Tuning a nanobody against a DUF2218 protein

The target is a DUF2218 domain-containing protein from the bacterial order Hyphomicrobiales, and the sequence may cover just one domain. The site lies mostly on beta strands, with some loop residues.

Target sequence: MAIQSRTLIQTDHASKYLQQLAKHWSHKLADLTFDETTAHIPFRQGVILDMFANKDALEVQFITTDEDDALKMEGVFDRHLERFAFRETLHIDWHRKTLA

Starting nanobody: QVQLQESGGGLVQAGGSLRLSCAASGRTSSIKTMGWFRQAPGKEREFVATINLRTGFTYYTDSVKGRFTISRDNAKNTVYLQMNSLKPDDTAVYYCAASTGRLALIVDEEGYDYWGQGTQVTVSS

Predicted starting complex, target first:
């Protein structure tokens, strides 16, 4: 059963991080699309990252295939974002929901 | 200030097909995503399929993948759900929904701001 993971990350640099993340993964992913505020990143069948950046927060959603995959992808996201956000400490708190 | 009107429901035998339509009217320029949900008797309403109106990206719940296709006609402000290889388990009221949300993919009911009245689909064995 598919899992939805969501977090809202408070930062004044949401667009910068969104673009850095999307550009990093664009080297391997043909169907990835992004602009300054929105990113749609299909990693593989059933594993999709979507982001929206506003001026004071980054909205993040994963769709994954099961709870183990959700944990793995949340960790992948956290580590990559923390690398780009080396000048500040970000508070990342994931909330999961099983999709029917 | 968006109204959604579904059509195309009915009674069909298992293995048959139906095509649902959902026409949007009113202040439709703010709508970024449209989708379909369904509710069987005694069950919670569940996500079926969604389409991003700008990009055409589609996403389906697992139980309908390969059988259902969501599509759009932006000139008519209309989305369609082509339902093939129908099963008795597909029997439900089907609701069209529309979202102003800014994520490209919206799968939860709470992300949809406007709802149609629903159309009954009944699949007999």
């Amino acid at each position: 059963m598919a899992i939805q993971s969501r977090t809202l990350i408070q930062t004044d640099h949401a667009s910068k991080y969104l673009q850095q993340l999307a550009k990093h993964w664009s080297h391997k992913l043909a169907d990835l699309t992004f602009d300054e505020t929105t990113a749609h990143i299909p990693f593989r069948q059933g594993v999709i990252l979507d982001m929206f950046a506003n001026k004071d927060a980054l909205e993040v959603q994963f769709i994954t295939t099961d709870e183990d995959d959700a944990l793995k992808m949340e960790g992948v996201f956290d580590r990559h974002l923390e690398r780009f956000a080396f000048r500040e400490t970000l508070h990342i708190d994931w909330h999961r929901k099983t999709l029917a | 200030q968006v109204q959604l009107q579904e059509s195309g429901g009915g009674l069909v035998q298992a293995g048959g097909s139906l095509r649902l339509s959902c026409a949007a009217s009113g202040r439709t320029s703010s709508i970024k995503t449209m989708g379909w949900f369904r509710q069987a008797p005694g069950k919670e309403r569940e996500f079926v399929a969604t389409i991003n109106l700008r990009t055409g990206f589609t996403y389906y719940t697992d139980s309908v993948k390969g059988r259902f296709t969501i599509s759009r006609d932006n000139a008519k402000n209309t989305v369609y759900l082509q339902m093939n290889s129908l099963k008795p388990d597909d029997t439900a009221v089907y609701y069209c929904a529309a979202s102003t949300g800014r994520l490209a993919l919206i799968v939860d009911e709470e992300g949809y701001d406007y709802w149609g009245q629903g159309t009954q689909v009944t699949v007999s064995s």

All structures and outcomes here are computed by a model, and none is measured. Residues are numbered sequentially along each chain, without an antibody numbering scheme.

The nanobody meets the site mainly through its CDR3 loop (contacts from Arg102 to Glu110), helped by CDR2 (Phe57 and Tyr59). Each trial changes the best nanobody so far, called the parent, and is compared with it.

Trial 1. What happens with isoleucine in place of Leu105 and serine in place of Val107? Prediction: the design ranks far worse. The parent's Leu105 rests on target Ile48 and hydrogen-bonds through its backbone to target Gln61, while Val107 touches target Leu99. The variant cannot be placed reliably. Branching near the backbone at 105, or less hydrophobic surface at 107, may be responsible.

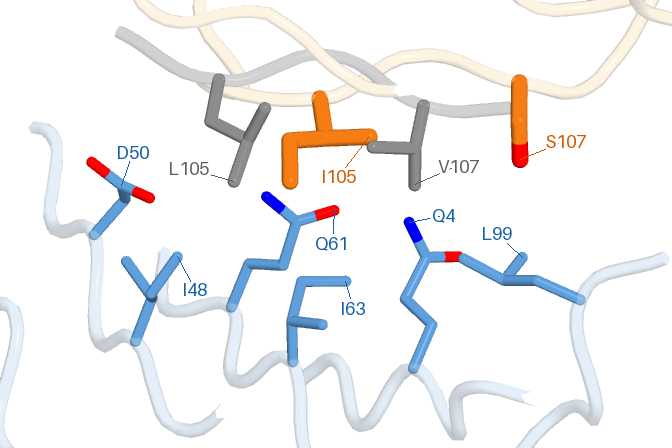
Isoleucine replaces Leu105 and serine replaces Val107 near target Ile48, Gln61 and Leu99, with old side chains gray, new ones orange and target residues blue. Only one of the repeated predictions is pictured each time, with dashes for its possible hydrogen bonds; the text counts only contacts that most of the models share.

Trial 2. How about glycine in place of Tyr59 and isoleucine in place of Leu103? Prediction: binding becomes much less likely, by the model. Tyr59 covers target Ile48 and Ile63, and Leu103 nestles among target Asp50, Met51, Phe52, Glu59 and Gln61. Glycine removes a ring and isoleucine reshapes a well-surrounded side chain, so either could explain why no dependable pose emerges.

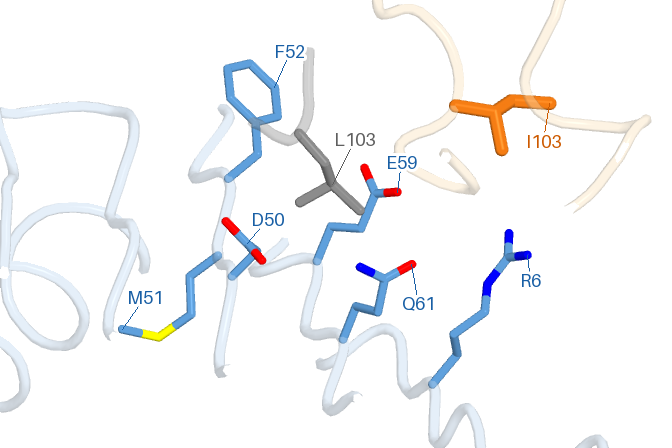
Isoleucine replaces Leu103 near target Asp50, Phe52 and Gln61, overlaid on the parent's pose.

Trial 3. What does isoleucine in place of Leu103 do alongside proline in place of Leu105? Prediction: the modelled interaction gets much weaker. The variant's position is uncertain. Besides altering the fit beside target Phe52, this pair puts a rigid ring with no amide hydrogen at 105, which could disturb the backbone bond to target Gln61.

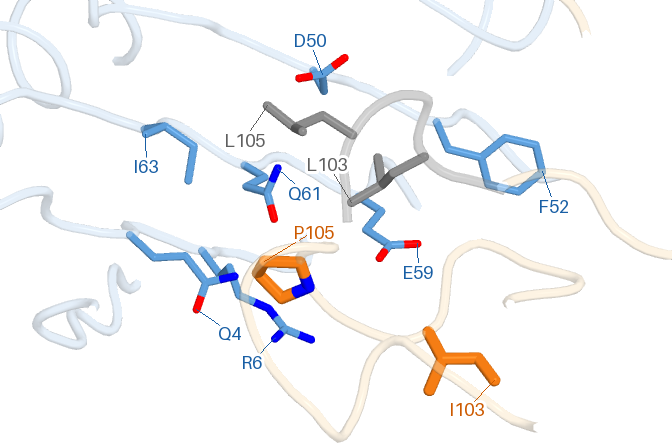
Isoleucine replaces Leu103 and proline replaces Leu105 near target Phe52 and Gln61, overlaid on the parent's pose.

Trial 4. What follows from tryptophan in place of Phe57 and phenylalanine in place of Val107? Prediction: the pair is expected to reduce affinity sharply. Phe57 lies against target His40 and Ile48, and Val107 against target Leu99. Both replacements are bulkier, so crowding is plausible, though there is no trustworthy pose to check.

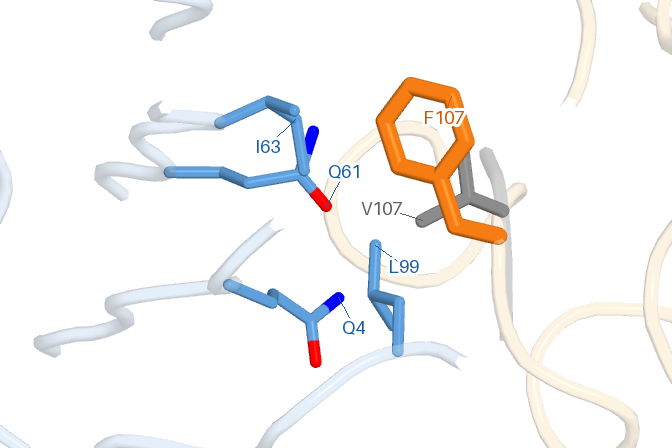
Phenylalanine replaces Val107 near target Ile63 and Leu99, overlaid on the parent's pose.

Trial 5. How does leucine fare in place of both Phe57 and Arg102? Prediction: it ranks far below the parent. The changes remove the aromatic ring beside target His40 and the long, charged side chain lying on target Phe52. Either partner may prefer a flat group to leucine's branched tip, but the model settles on no clear arrangement.

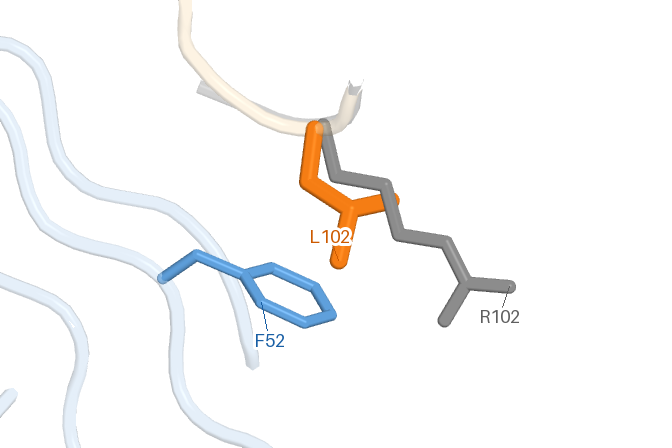
Leucine replaces Arg102 near target Phe52, overlaid on the parent's pose.

Trial 6. And leucine in place of both Val107 and Glu110? Prediction: these changes are predicted to destabilize the complex severely. Glu110 forms a salt bridge with target Lys97, which leucine cannot do, and the side chain beside target Leu99 grows longer. With no convincing pose, the lost charge is only a suspect.

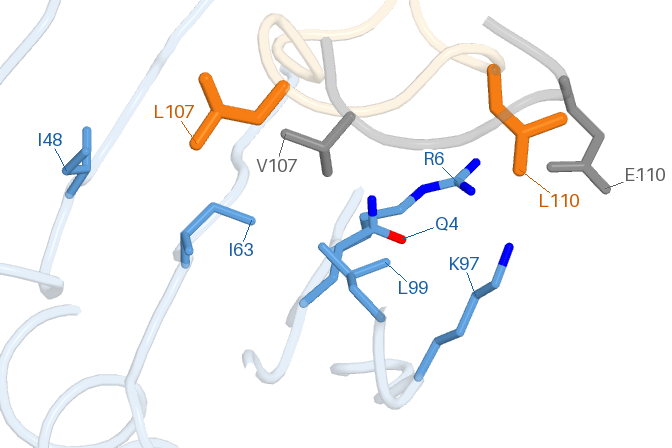
Leucines replace Val107 and Glu110 near target Lys97 and Leu99.

Trial 7. What if isoleucine goes in place of both Leu103 and Glu110? Prediction: the design is far less likely to bind, by the model. Of leucine's target neighbors, Ile103 keeps only Phe52. Ile110 loses the salt bridge to target Lys97 and finds no lasting partner. Leucine's shape seems to matter at 103, although the lost charge could also account for the drop.

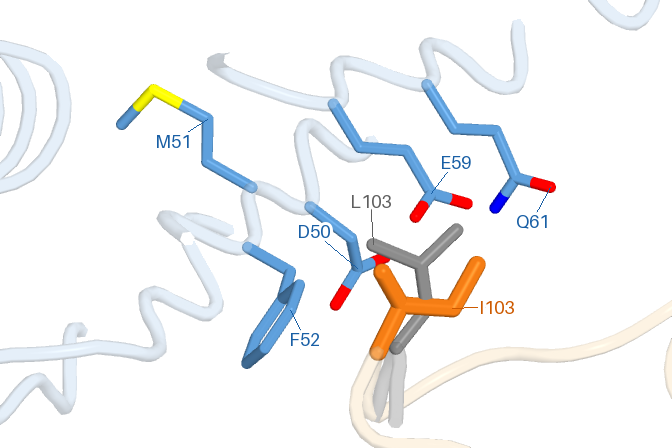
Isoleucine replaces Leu103 near target Asp50, Met51, Phe52, Glu59 and Gln61.

Trial 8. What comes of methionine in place of Phe57 and leucine in place of Asp108? Prediction: the modelled interaction weakens greatly. Asp108 hydrogen-bonds to target Gln4 and forms a salt bridge with target Arg6, and leucine's side chain can do neither. Methionine also gives up the ring beside target His40. No reliable placement remains to separate these effects.

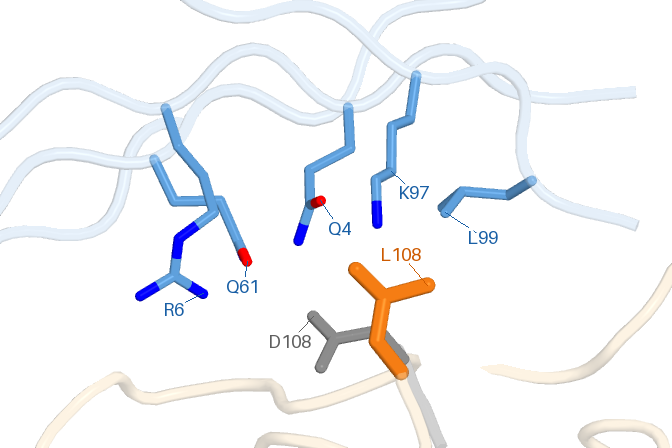
Leucine replaces Asp108 near target Gln4, Arg6 and Lys97.

Trial 9. What about threonine in place of Val107 and glutamate in place of Asp108? Prediction: a large loss of affinity is expected. Threonine keeps valine's shape but brings a hydroxyl toward target Leu99, while glutamate carries the same charge farther out near target Arg6. The pose becomes uncertain, suggesting that polarity at 107 or reach at 108 matters.

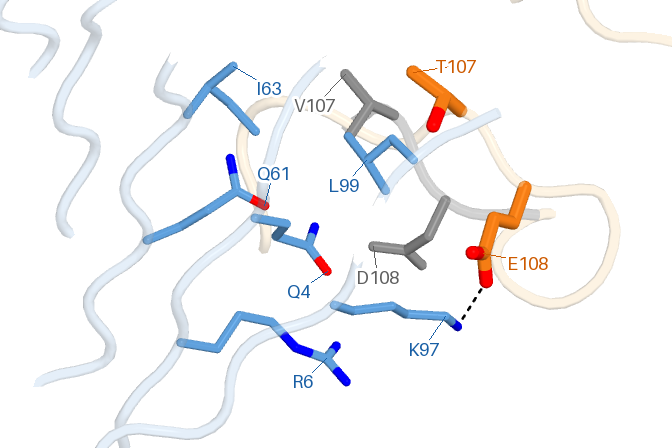
Threonine replaces Val107 and glutamate replaces Asp108 near target Gln4, Arg6 and Leu99.

Trial 10. What happens with tyrosine in place of Phe57 and proline in place of Ala104? Prediction: the design ranks better and becomes the parent. Tyr57 stays on target His40 but leaves Ile48. Pro104 keeps alanine's contact with target His40 and adds Asp50. Proline may steady CDR3 while tyrosine preserves the aromatic contact, but neither change can take the credit alone.

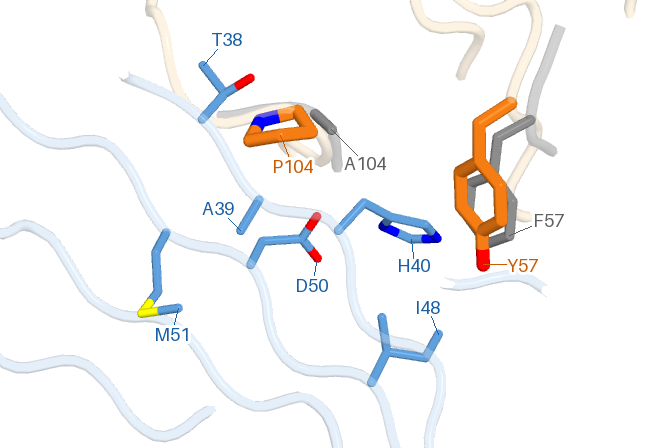
Tyrosine replaces Phe57 and proline replaces Ala104 near target His40, Ile48 and Asp50.

Trial 11. How do arginine in place of Thr55, in CDR2, and aspartate in place of Glu110 fare? Prediction: they are expected to enhance affinity, and both join Tyr57 and Pro104 in the new parent. Thr55 has no stable partner, and Arg55 only grazes target Asp35. Asp110 keeps the salt bridge to target Lys97. Elsewhere, Tyr57 gains a hydrogen bond to target Thr33, and Leu105 gains packing on target His40 and a backbone bond to target Asp50. The benefit may come from this wider settling of the loops.

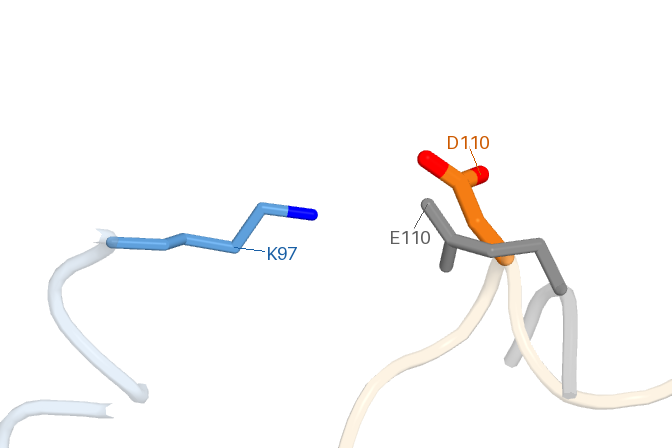
Aspartate replaces Glu110 near target Lys97.

Trial 12. What about leucine in place of Arg55 and phenylalanine in place of Asp108? Prediction: the modelled interaction gets weaker. Leu55 trades a faint touch on target Asp35 for one on Thr38. In this parent, Asp108 touches target Gln4 and pairs with Arg6 and Lys97. Phe108 lies against target Gln4, Lys97, Thr98 and Leu99, but forms no salt bridges. Asp110 picks up target Arg6 and Pro104 reaches target Thr38, apparently without making up the loss.

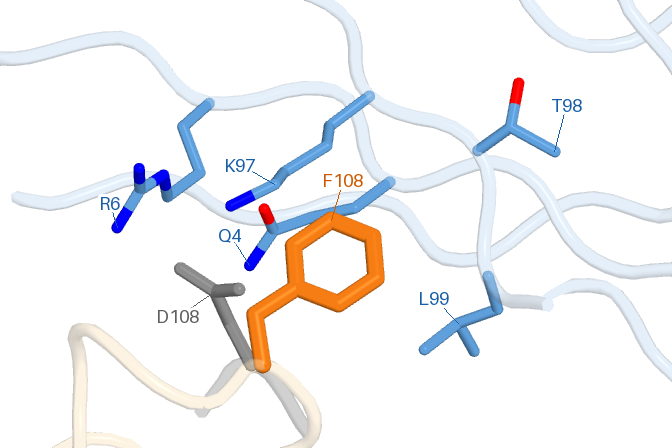
Phenylalanine replaces Asp108 near target Gln4, Arg6, Lys97, Thr98 and Leu99.

Trial 13. What follows from glycine in place of Arg102 and glutamine in place of Asp108? Prediction: the pair is predicted to destabilize the complex. Gly102 merely brushes target Thr38 and Phe52, where arginine lay against the latter. Gln108 hydrogen-bonds to target Gln4 but lacks the charge to pair with Arg6 and Lys97, and Asp110 loses its bridge to Lys97 too. Lost packing and lost charge may both contribute.

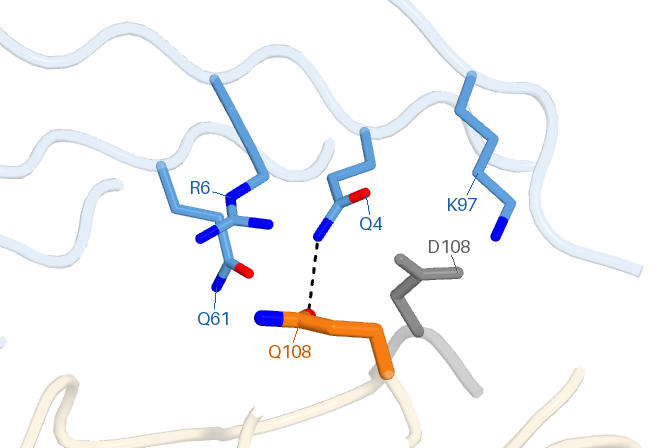
Glutamine replaces Asp108 near target Gln4, Arg6 and Lys97.

Trial 14. How about valine in place of Arg102 and lysine in place of Leu105? Prediction: by the model, binding is much less likely. Valine has little of arginine's reach toward target Phe52, and lysine brings a charge where leucine packs on target His40 and Ile48. Burying that charge could be costly, but the variant has no credible pose to confirm it.

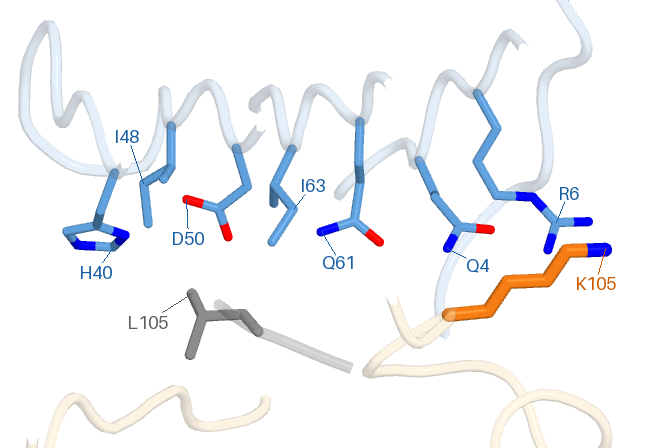
Lysine replaces Leu105 near target His40, Ile48, Asp50 and Gln61, overlaid on the parent's pose.

Trial 15. What do serine in place of Tyr59 and tyrosine in place of Val107 bring? Prediction: the design ranks far worse. Ser59 loses target Ile63 and scarcely reaches Ile48. The parent's Val107 touches target Gln4, Ile63 and Leu99, whereas Tyr107 lies on Gln61 and Ile63 and hydrogen-bonds to Asp50. Tyr57 adds packing on target Thr33, but Leu103 leaves target Phe52 and Leu105 leaves target His40 and Ile48. The central hydrophobic packing appears disrupted.

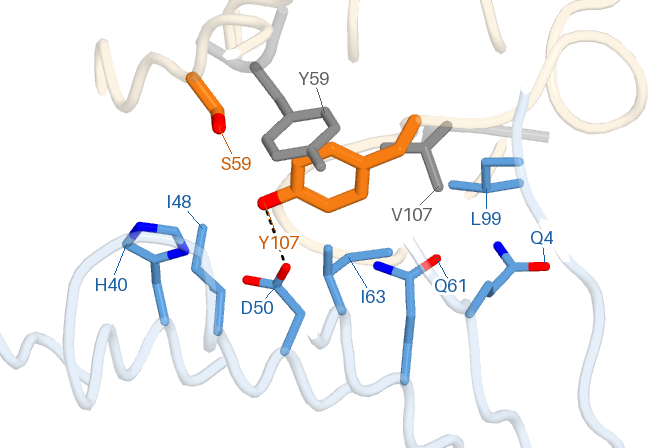
Serine replaces Tyr59 and tyrosine replaces Val107 near target Ile48, Asp50, Gln61 and Ile63.

Trial 16. What happens with alanine in place of Pro104 and isoleucine in place of Val107? Prediction: affinity is expected to fall. Ala104 keeps proline's contacts with target His40 and Asp50, while Ile107 keeps target Ile63 and Leu99 but loses Gln4. The nanobody's Asp62 gains a hydrogen bond to the backbone of target Met1. However, Leu103 loses target Phe52, and Leu105 loses its backbone bond to target Asp50. A looser loop or extra bulk at 107 may shift CDR3.

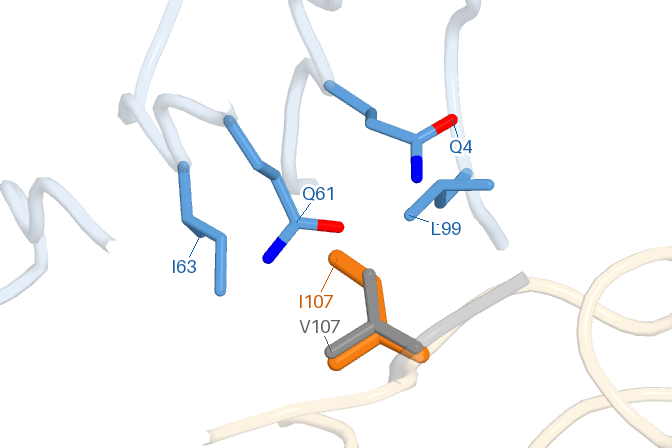
Isoleucine replaces Val107 near target Gln4, Gln61, Ile63 and Leu99.

The best design is the one from trial 11, carrying Arg55, Tyr57, Pro104 and Asp110. It ranks far better than the start, and the model is confident about its interface.

Final nanobody: QVQLQESGGGLVQAGGSLRLSCAASGRTSSIKTMGWFRQAPGKEREFVATINLRRGYTYYTDSVKGRFTISRDNAKNTVYLQMNSLKPDDTAVYYCAASTGRLPLIVDEDGYDYWGQGTQVTVSS

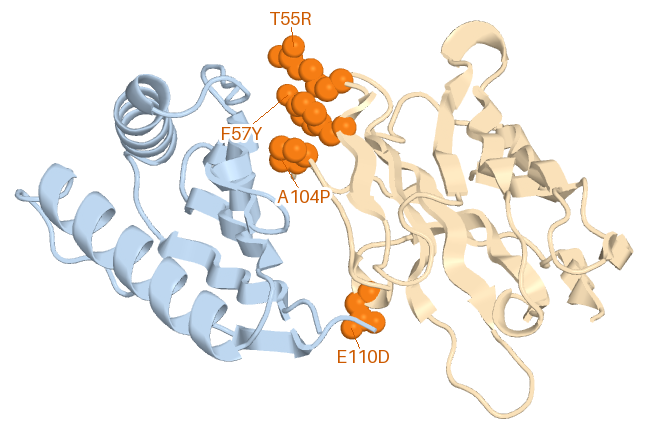
The final complex shows the target in pale blue and the nanobody in pale orange, with side chains that differ from the start as orange spheres.

What does this target want? Every trial pairs changes, so preferences at single positions are inferences. The predictions favor a hydrophobic CDR3 center: leucine at 103 beside target Phe52, leucine at 105 on target His40 and Ile48 with its backbone bonded to Asp50 and Gln61, and compact valine at 107 against target Ile63 and Leu99.

Around that center, they favor aspartates at 108 and 110 facing target Arg6 and Lys97, arginine at 102 on target Phe52, and proline at 104. In CDR2, they favor tyrosine at 57 by target His40 and Thr33, and at 59 over target Ile48 and Ile63. Arginine at 55 is retained but makes little contact.

The predictions argue against isoleucine at 103, replacing Leu105, larger or polar residues at 107, shrinking Tyr59 or Arg102, and removing either negative charge.